Side-chain swaps in a minibinder against a Microbacterium DUF600 protein

The target was a DUF600 domain-containing protein from Microbacterium, possibly just one domain of it. The site combined a largely helical face with neighbouring loops and the end of the chain, and the binder was a 91-residue miniprotein. All structures and binding effects here were computed, and none was measured.

Target sequence: MAASAEVEQEILRDLISKWISLGLEYISGTEGVRAIYIYAANEVPGSTYVGIAFEKDGEIQYPARARGGGSQATNLSAHLIKLLFEDLAEARHSFEETGVPPPTEYRVYFEIGTRKLDVQLSREIIYRGTGKAPSVDGFTLWLGDRAPKL

Starting binder: MITFDGAPPIEIEPVDPDDPDRYRVQLGDEPPIEVSAKNLAILVEVADAIYHGEVEDVDDVFSPWLDDDEDAYRFLRRAQRAYRRARRRRR

Each round was made on the working design, meaning the best so far, and compared with it. Swapped residues always belong to the binder, and the residues they touch belong to the target.

Round 1. Lys38, in the binder's first helix, packed against the target's Phe85 and was changed to Leu. The result was likely a better binder than the starting design. Leu38 kept Phe85 and also reached Ile81 and Lys82. A branched hydrocarbon probably suited this greasy patch better than a flexible, charged lysine did, especially beside the target's own positive Lys82. The swap was carried forward.

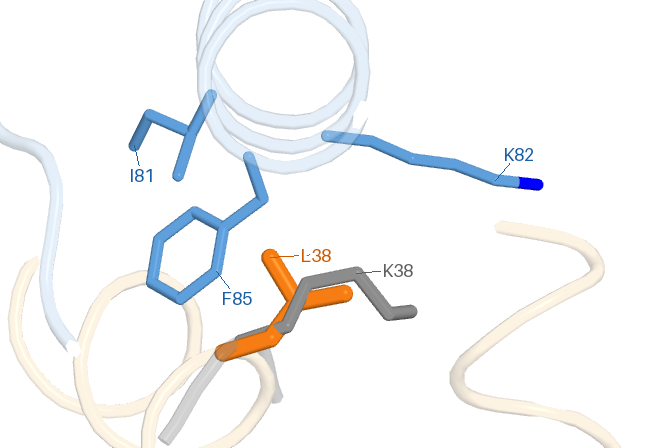
Lys38 to Leu beside Ile81, Lys82 and Phe85, with the old side chain gray, the new one orange and target residues blue. Dashes in these pictures mark polar contacts in a single prediction; the text counts only contacts that most of the models share.

Round 2. Pro14, in the binder's first strand, rested on the target's Gly131 and became Gly. This rendered the binder less potent in the prediction, so it was dropped. Gly14 made no lasting contact with the target. Losing the proline ring removed packing surface and probably loosened the backbone too.

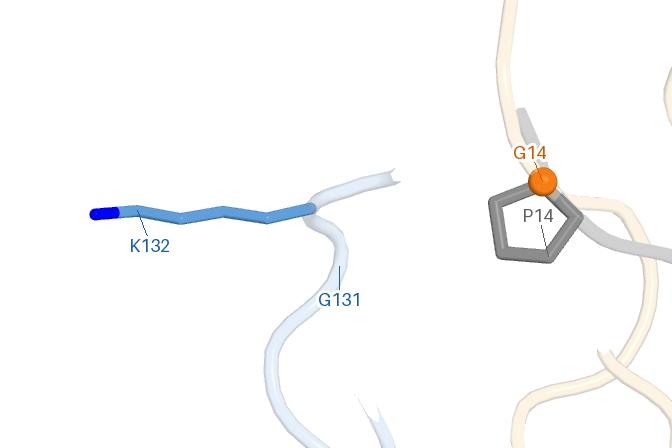
Pro14 to Gly near the target's Gly131 and Lys132.

Round 3. The swaps were Ala41 to Gln in the first helix and Val61 to Gln in the second. Ala41 had touched Tyr49, and Val61 had lain against Ser71, Thr74 and Asn75. The pair was predicted to reduce affinity sharply and was discarded. Gln41 hydrogen-bonded to Tyr49 and touched Ile81, while Gln61 kept only Ser71, and the binder's Ile42 left Ile81. A longer polar side chain may have crowded position 41, but the round could not separate the two swaps.

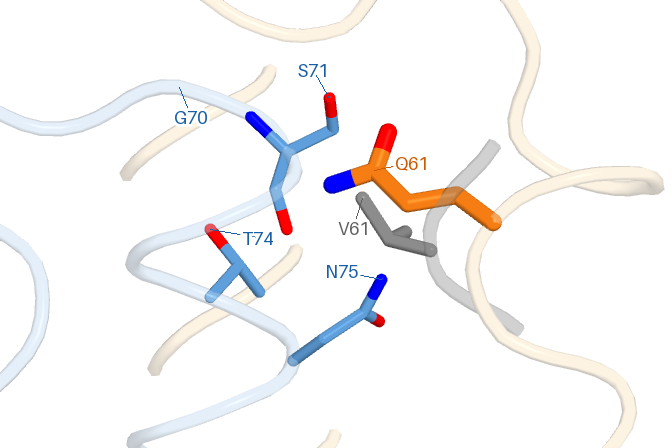
Val61 to Gln with the target's Gly70, Ser71, Thr74 and Asn75.

Round 4. In the first helix, Glu45 went to Val and Asp48 to Glu. Glu45 had hydrogen-bonded to Ser77 and the Ala64 backbone, while Asp48 had formed a salt bridge with Arg65 and touched Leu150. Following the swaps, predicted binding was essentially unaltered, and the working design stayed. Val45 packed on Ile81, and Glu48 kept Leu150 without the salt bridge. Nonpolar packing may have offset the lost polar bonds, which were evidently not indispensable in the model.

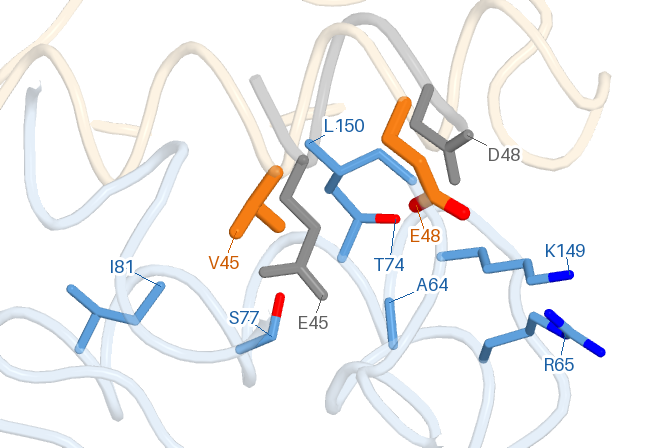
Glu45 to Val and Asp48 to Glu among the target's Ala64, Arg65, Ser77, Ile81 and Leu150.

Round 5. Ile2, in a loop touching Leu150, became Val, and Leu40, in the first helix against Ser135, became Phe. The computed outcome was a decline in binding, and neither swap was kept. Both new residues retained their partners, but the binder's Ile42 lost Ile81 and its Glu45 lost the bond to Ala64. The bulkier ring may have nudged the helix, though the shorter Val2 could also have been responsible.

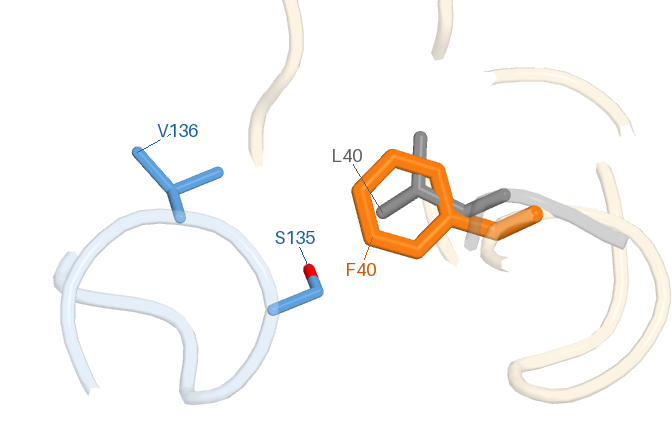
Leu40 to Phe next to the target's Ser135 and Val136.

Round 6. Pro17 to Ser altered a loop residue that packed on Gly129 and shared a backbone-to-backbone hydrogen bond with it. The variant was likely on par with the working design and was not adopted. Ser17 lost the packing but kept the bond. Since that bond needs no particular side chain, a small replacement may have been enough.

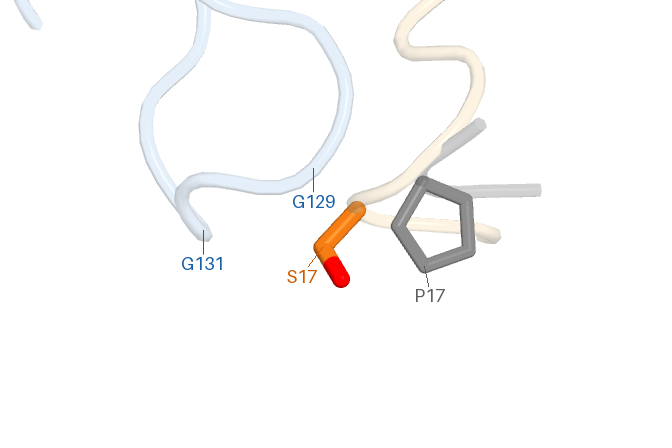
Pro17 to Ser by the target's Gly129 and Gly131.

Round 7. Leu40 went to Lys and Ile42 to Val, both in the first helix. Leu40 had touched Ser135, and Ile42 had sat against Ala78 and Ile81. The pair rendered the binder far less potent in the prediction and was dropped. The binder could not be placed reliably on the target, so there were no new contacts to interpret. Adding a charge while trimming a hydrophobic side chain may have undermined the helix's packing.

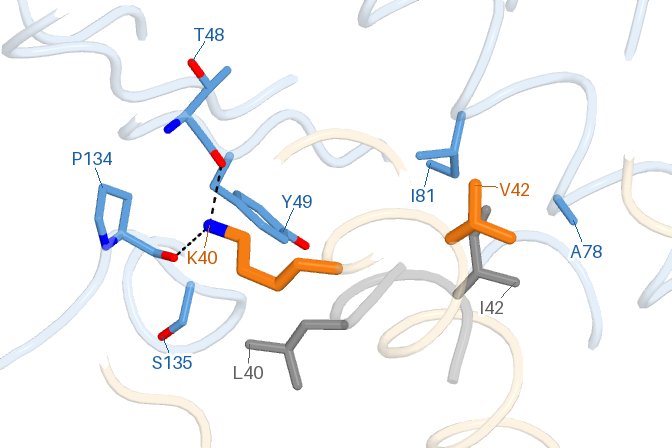
Leu40 to Lys and Ile42 to Val, with target residues including Ala78, Ile81 and Ser135.

Round 8. Pro20 became Glu and Ala49 became Phe. Pro20, in a loop, had packed on Ser47 and Arg128 and made a backbone hydrogen bond with Ser47, while Ala49, in the first helix, only grazed Thr74. These swaps were predicted to reduce affinity greatly and were set aside. Glu20 lost the proline's contacts and lay near the target's Glu43, a like charge. Phe49 reached Ala64, Arg65 and Gly69, while the binder's His52 lost its bond to Arg65. Repulsion, crowding or both could explain the loss.

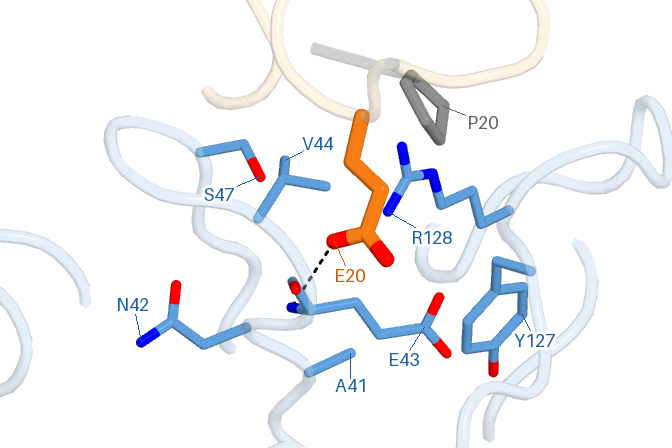
Pro20 to Glu, with target residues including Glu43, Ser47 and Arg128.

Round 9. The first helix received Ala41 to Val and Glu45 to Phe. Ala41 had rested on Tyr49, and Glu45 had bonded to Ala64 and Ser77. Modelled binding was reduced afterwards, so the working design stood. Val41 touched Tyr49, Ile81 and Phe85, and Phe45 spread across Tyr62, Pro63, Ile81 and Leu150. However, the binder lost its contacts with the target's Gly131, Ser135 and Val136. Extra bulk on one patch may have levered it off the other.

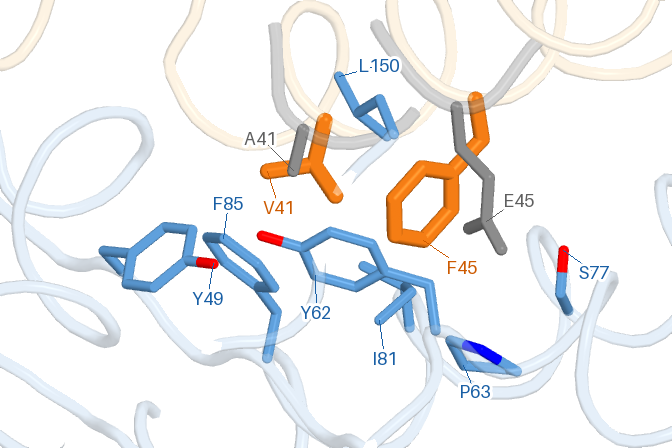
Ala41 to Val and Glu45 to Phe amid the target's Tyr49, Tyr62, Pro63, Ile81, Phe85 and Leu150.

Round 10. Phe62, in the second helix, just brushed Asn75 and was changed to Ile. The predicted outcome was no real change, and the swap was not kept. Ile62 had no persistent target contact. At this marginal position, another hydrophobic residue apparently served about as well.

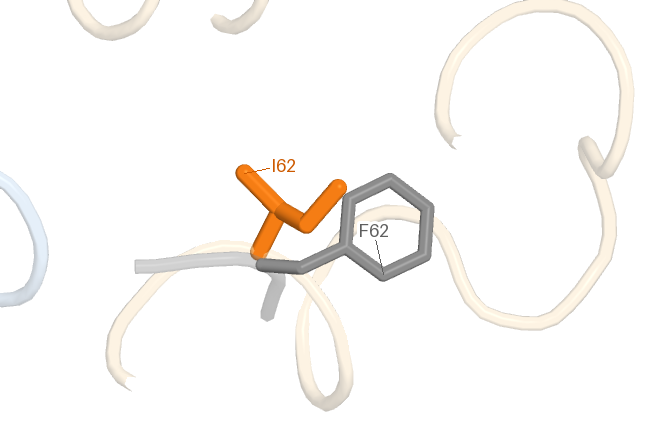
Phe62 to Ile, with no target residue close enough to be drawn.

Round 11. Tyr23, in the second strand, lay on Ala133 and became Phe. This was likely a poorer binder than the working design and was dropped. Phe23 still touched Ala133, so the contacts did not explain the decline. The missing hydroxyl may have mattered to the binder's own structure or solvation.

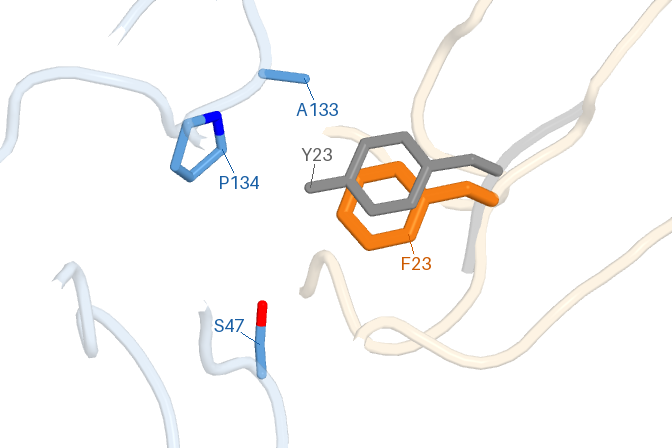
Tyr23 to Phe near the target's Ser47, Ala133 and Pro134.

Round 12. His52 in the first helix went to Arg, and Val61 in the second went to Gln. His52 had hydrogen-bonded to Arg65, and Val61 had packed on Ser71, Thr74 and Asn75. The pair rendered the binder more potent in the prediction, and both were carried forward. Gln61 hydrogen-bonded to Asn75 and to the side chain and backbone of Ser71, a plausible fit of an amide to a polar patch. Arg52 lay against Arg65 despite their like charges. Neither swap was isolated, but Gln61 had also appeared in round 3, which suggested that Gln41 was the trouble there or that Gln61 depended on its company.

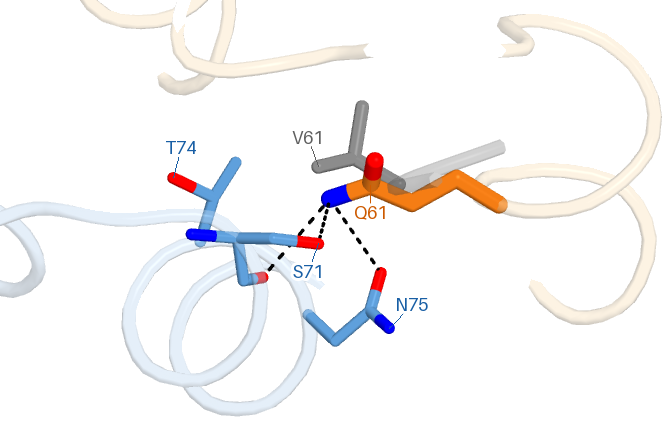
Val61 to Gln facing the target's Ser71, Thr74 and Asn75.

Round 13. Glu13 in the first strand, scarcely touching Gly131, became Arg, and Trp65, a loop residue on Ala78 and His79, became Tyr. Together they were predicted to enhance affinity, and both joined the working design. Arg13 remained peripheral. Tyr65 kept the old packing, touched Asn75 and hydrogen-bonded to its backbone, as Trp65 had in the starting model. The smaller ring may have made that bond more easily, although a charge effect from Arg13 could not be excluded.

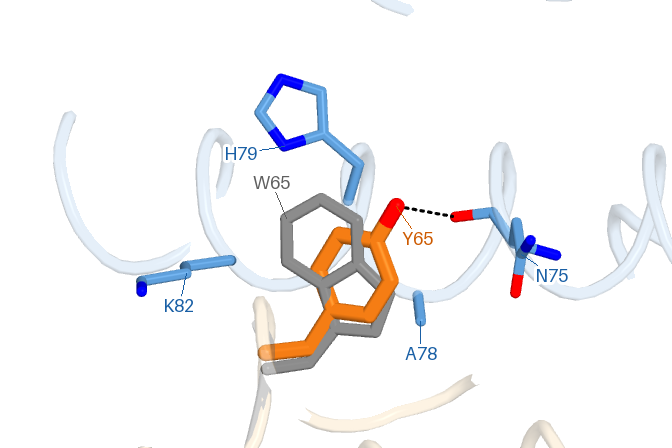
Trp65 to Tyr alongside the target's Asn75, Ala78, His79 and Lys82.

Round 14. Pro17, bonded to and resting on Gly129, went to Val, and Leu40, on Ser135, went to Phe. Following the swaps, predicted binding was greatly reduced, and both were rejected. Val17 kept the backbone bond but packed on Gly131 instead, and Phe40 stayed on Ser135. The binder lost contacts with Tyr49 and Lys82, and its Val46 left Thr74. Phe40 had now featured in two losses, making it a suspect, though never tested alone.

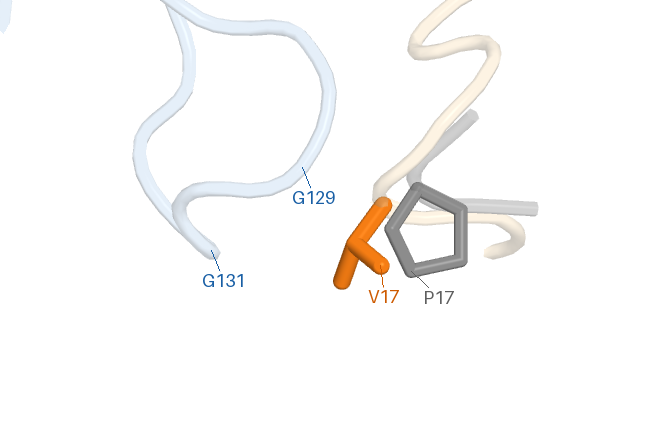
Pro17 to Val close to the target's Gly129 and Gly131.

Round 15. Val46 in the first helix became Ile, and Phe62 in the second became Asn. Both had been touching Thr74. The computed outcome was a steep decline, and the pair was discarded. Ile46 still met Thr74, but Asn62 made no stable contact, and the binder lost its packing on Tyr49 and Ser135. Given that Ile62 had been tolerated, this position may need hydrophobic character to support the binder's fold. Crowding by Ile46 was also possible.

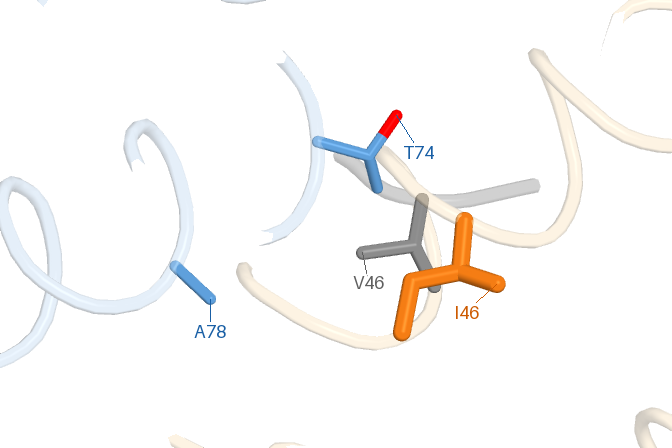
Val46 to Ile by the target's Thr74 and Ala78.

Round 16. Asp48, the first-helix partner in the salt bridge with Arg65, was changed to Tyr. This was likely a much poorer binder than the working design and was dropped. Tyr48 packed on Tyr62 and Leu150, while the binder's Ile2 lost Leu150 and its Gln61 lost the bond to the Ser71 backbone. Glu48 had given up the bridge without obvious cost in round 4, so the ring's bulk or the loss of negative charge, now near the binder's Arg52, seemed a likelier cause than the broken bridge alone.

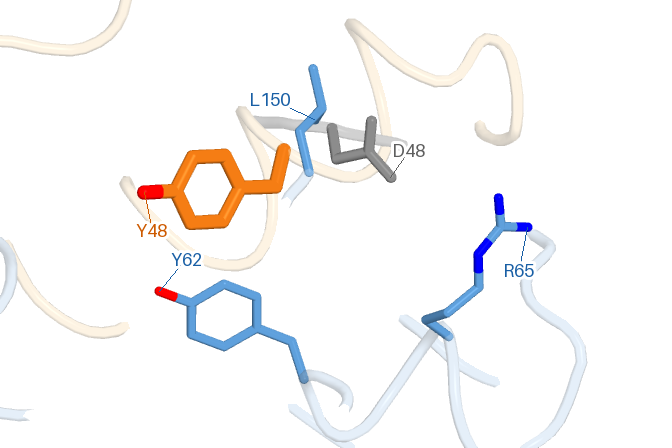
Asp48 to Tyr with the target's Tyr62, Arg65 and Leu150.

Round 17. Two loop prolines were replaced, Pro17 with His and Pro64 with Leu. Pro17 had held Gly129, and the backbone of Pro64 had hydrogen-bonded to Lys82. The pair rendered the binder far less potent in the prediction and was not kept. His17 retained Gly129 and added Gly131, but Leu64 lost touch with the target, and the salt bridge from the binder's Asp48 disappeared. Pro64 may have been shaping its loop, or His17 may have been too large.

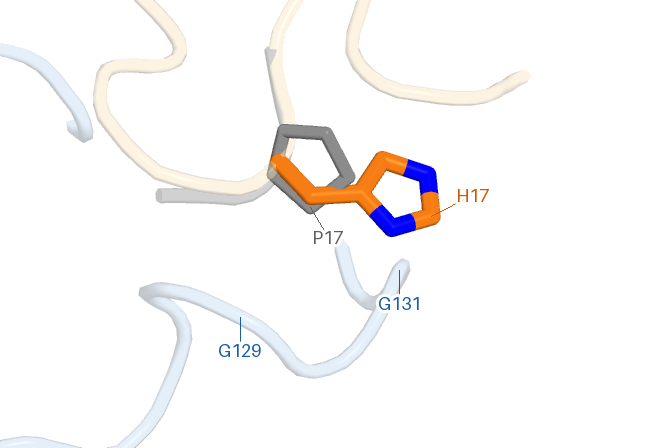
Pro17 to His beside the target's Gly129 and Gly131.

The best design overall came from round 13 and carried Glu13 to Arg, Lys38 to Leu, His52 to Arg, Val61 to Gln and Trp65 to Tyr. It was predicted to bind far better than the start, with a confidently modelled interface.

Final binder: MITFDGAPPIEIRPVDPDDPDRYRVQLGDEPPIEVSALNLAILVEVADAIYRGEVEDVDDQFSPYLDDDEDAYRFLRRAQRAYRRARRRRR

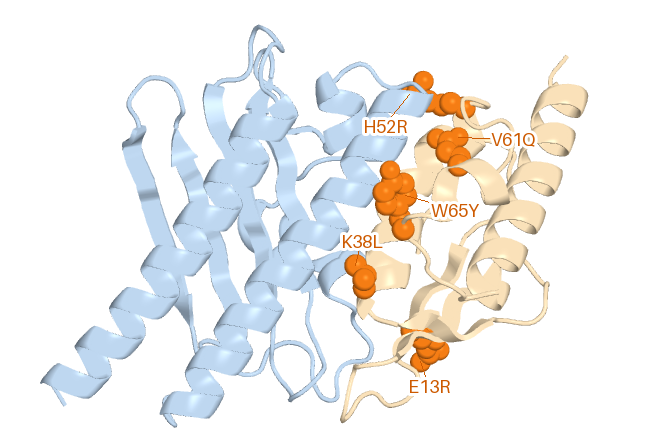
The final complex, with the target pale blue, the binder pale orange and side chains that differ from the start as orange spheres.

On the target's helical face, the predictions favored a medium-sized hydrophobic residue at binder position 38 against Phe85 and Lys82, with small Ala41 beside it on Tyr49. At the more polar end they favored Gln61 bonding to Ser71 and Asn75, and Tyr65 lying on Ala78 and His79, each supported only as part of a pair. Binder Glu45 and Asp48 supplied polar links to Ala64, Ser77 and Arg65, although Val45 with Glu48 did about as well. On the second patch, from the target's Gly129 to Val136, the predictions favored keeping binder Pro14, Tyr23 and Leu40, with Pro or Ser at 17.

The clearest things to avoid were Gly14, Phe23 and Tyr48, each predicted to weaken binding on its own. Paired swaps also cautioned against more bulk at binder positions 40, 41 and 49, an aromatic ring at 45, a polar residue at 62, replacing Pro64, and an acid at 20 near the target's Glu43. Larger side chains often gained contacts locally while the binder lost others elsewhere, so the predictions favored residues that let it sit on both patches at once.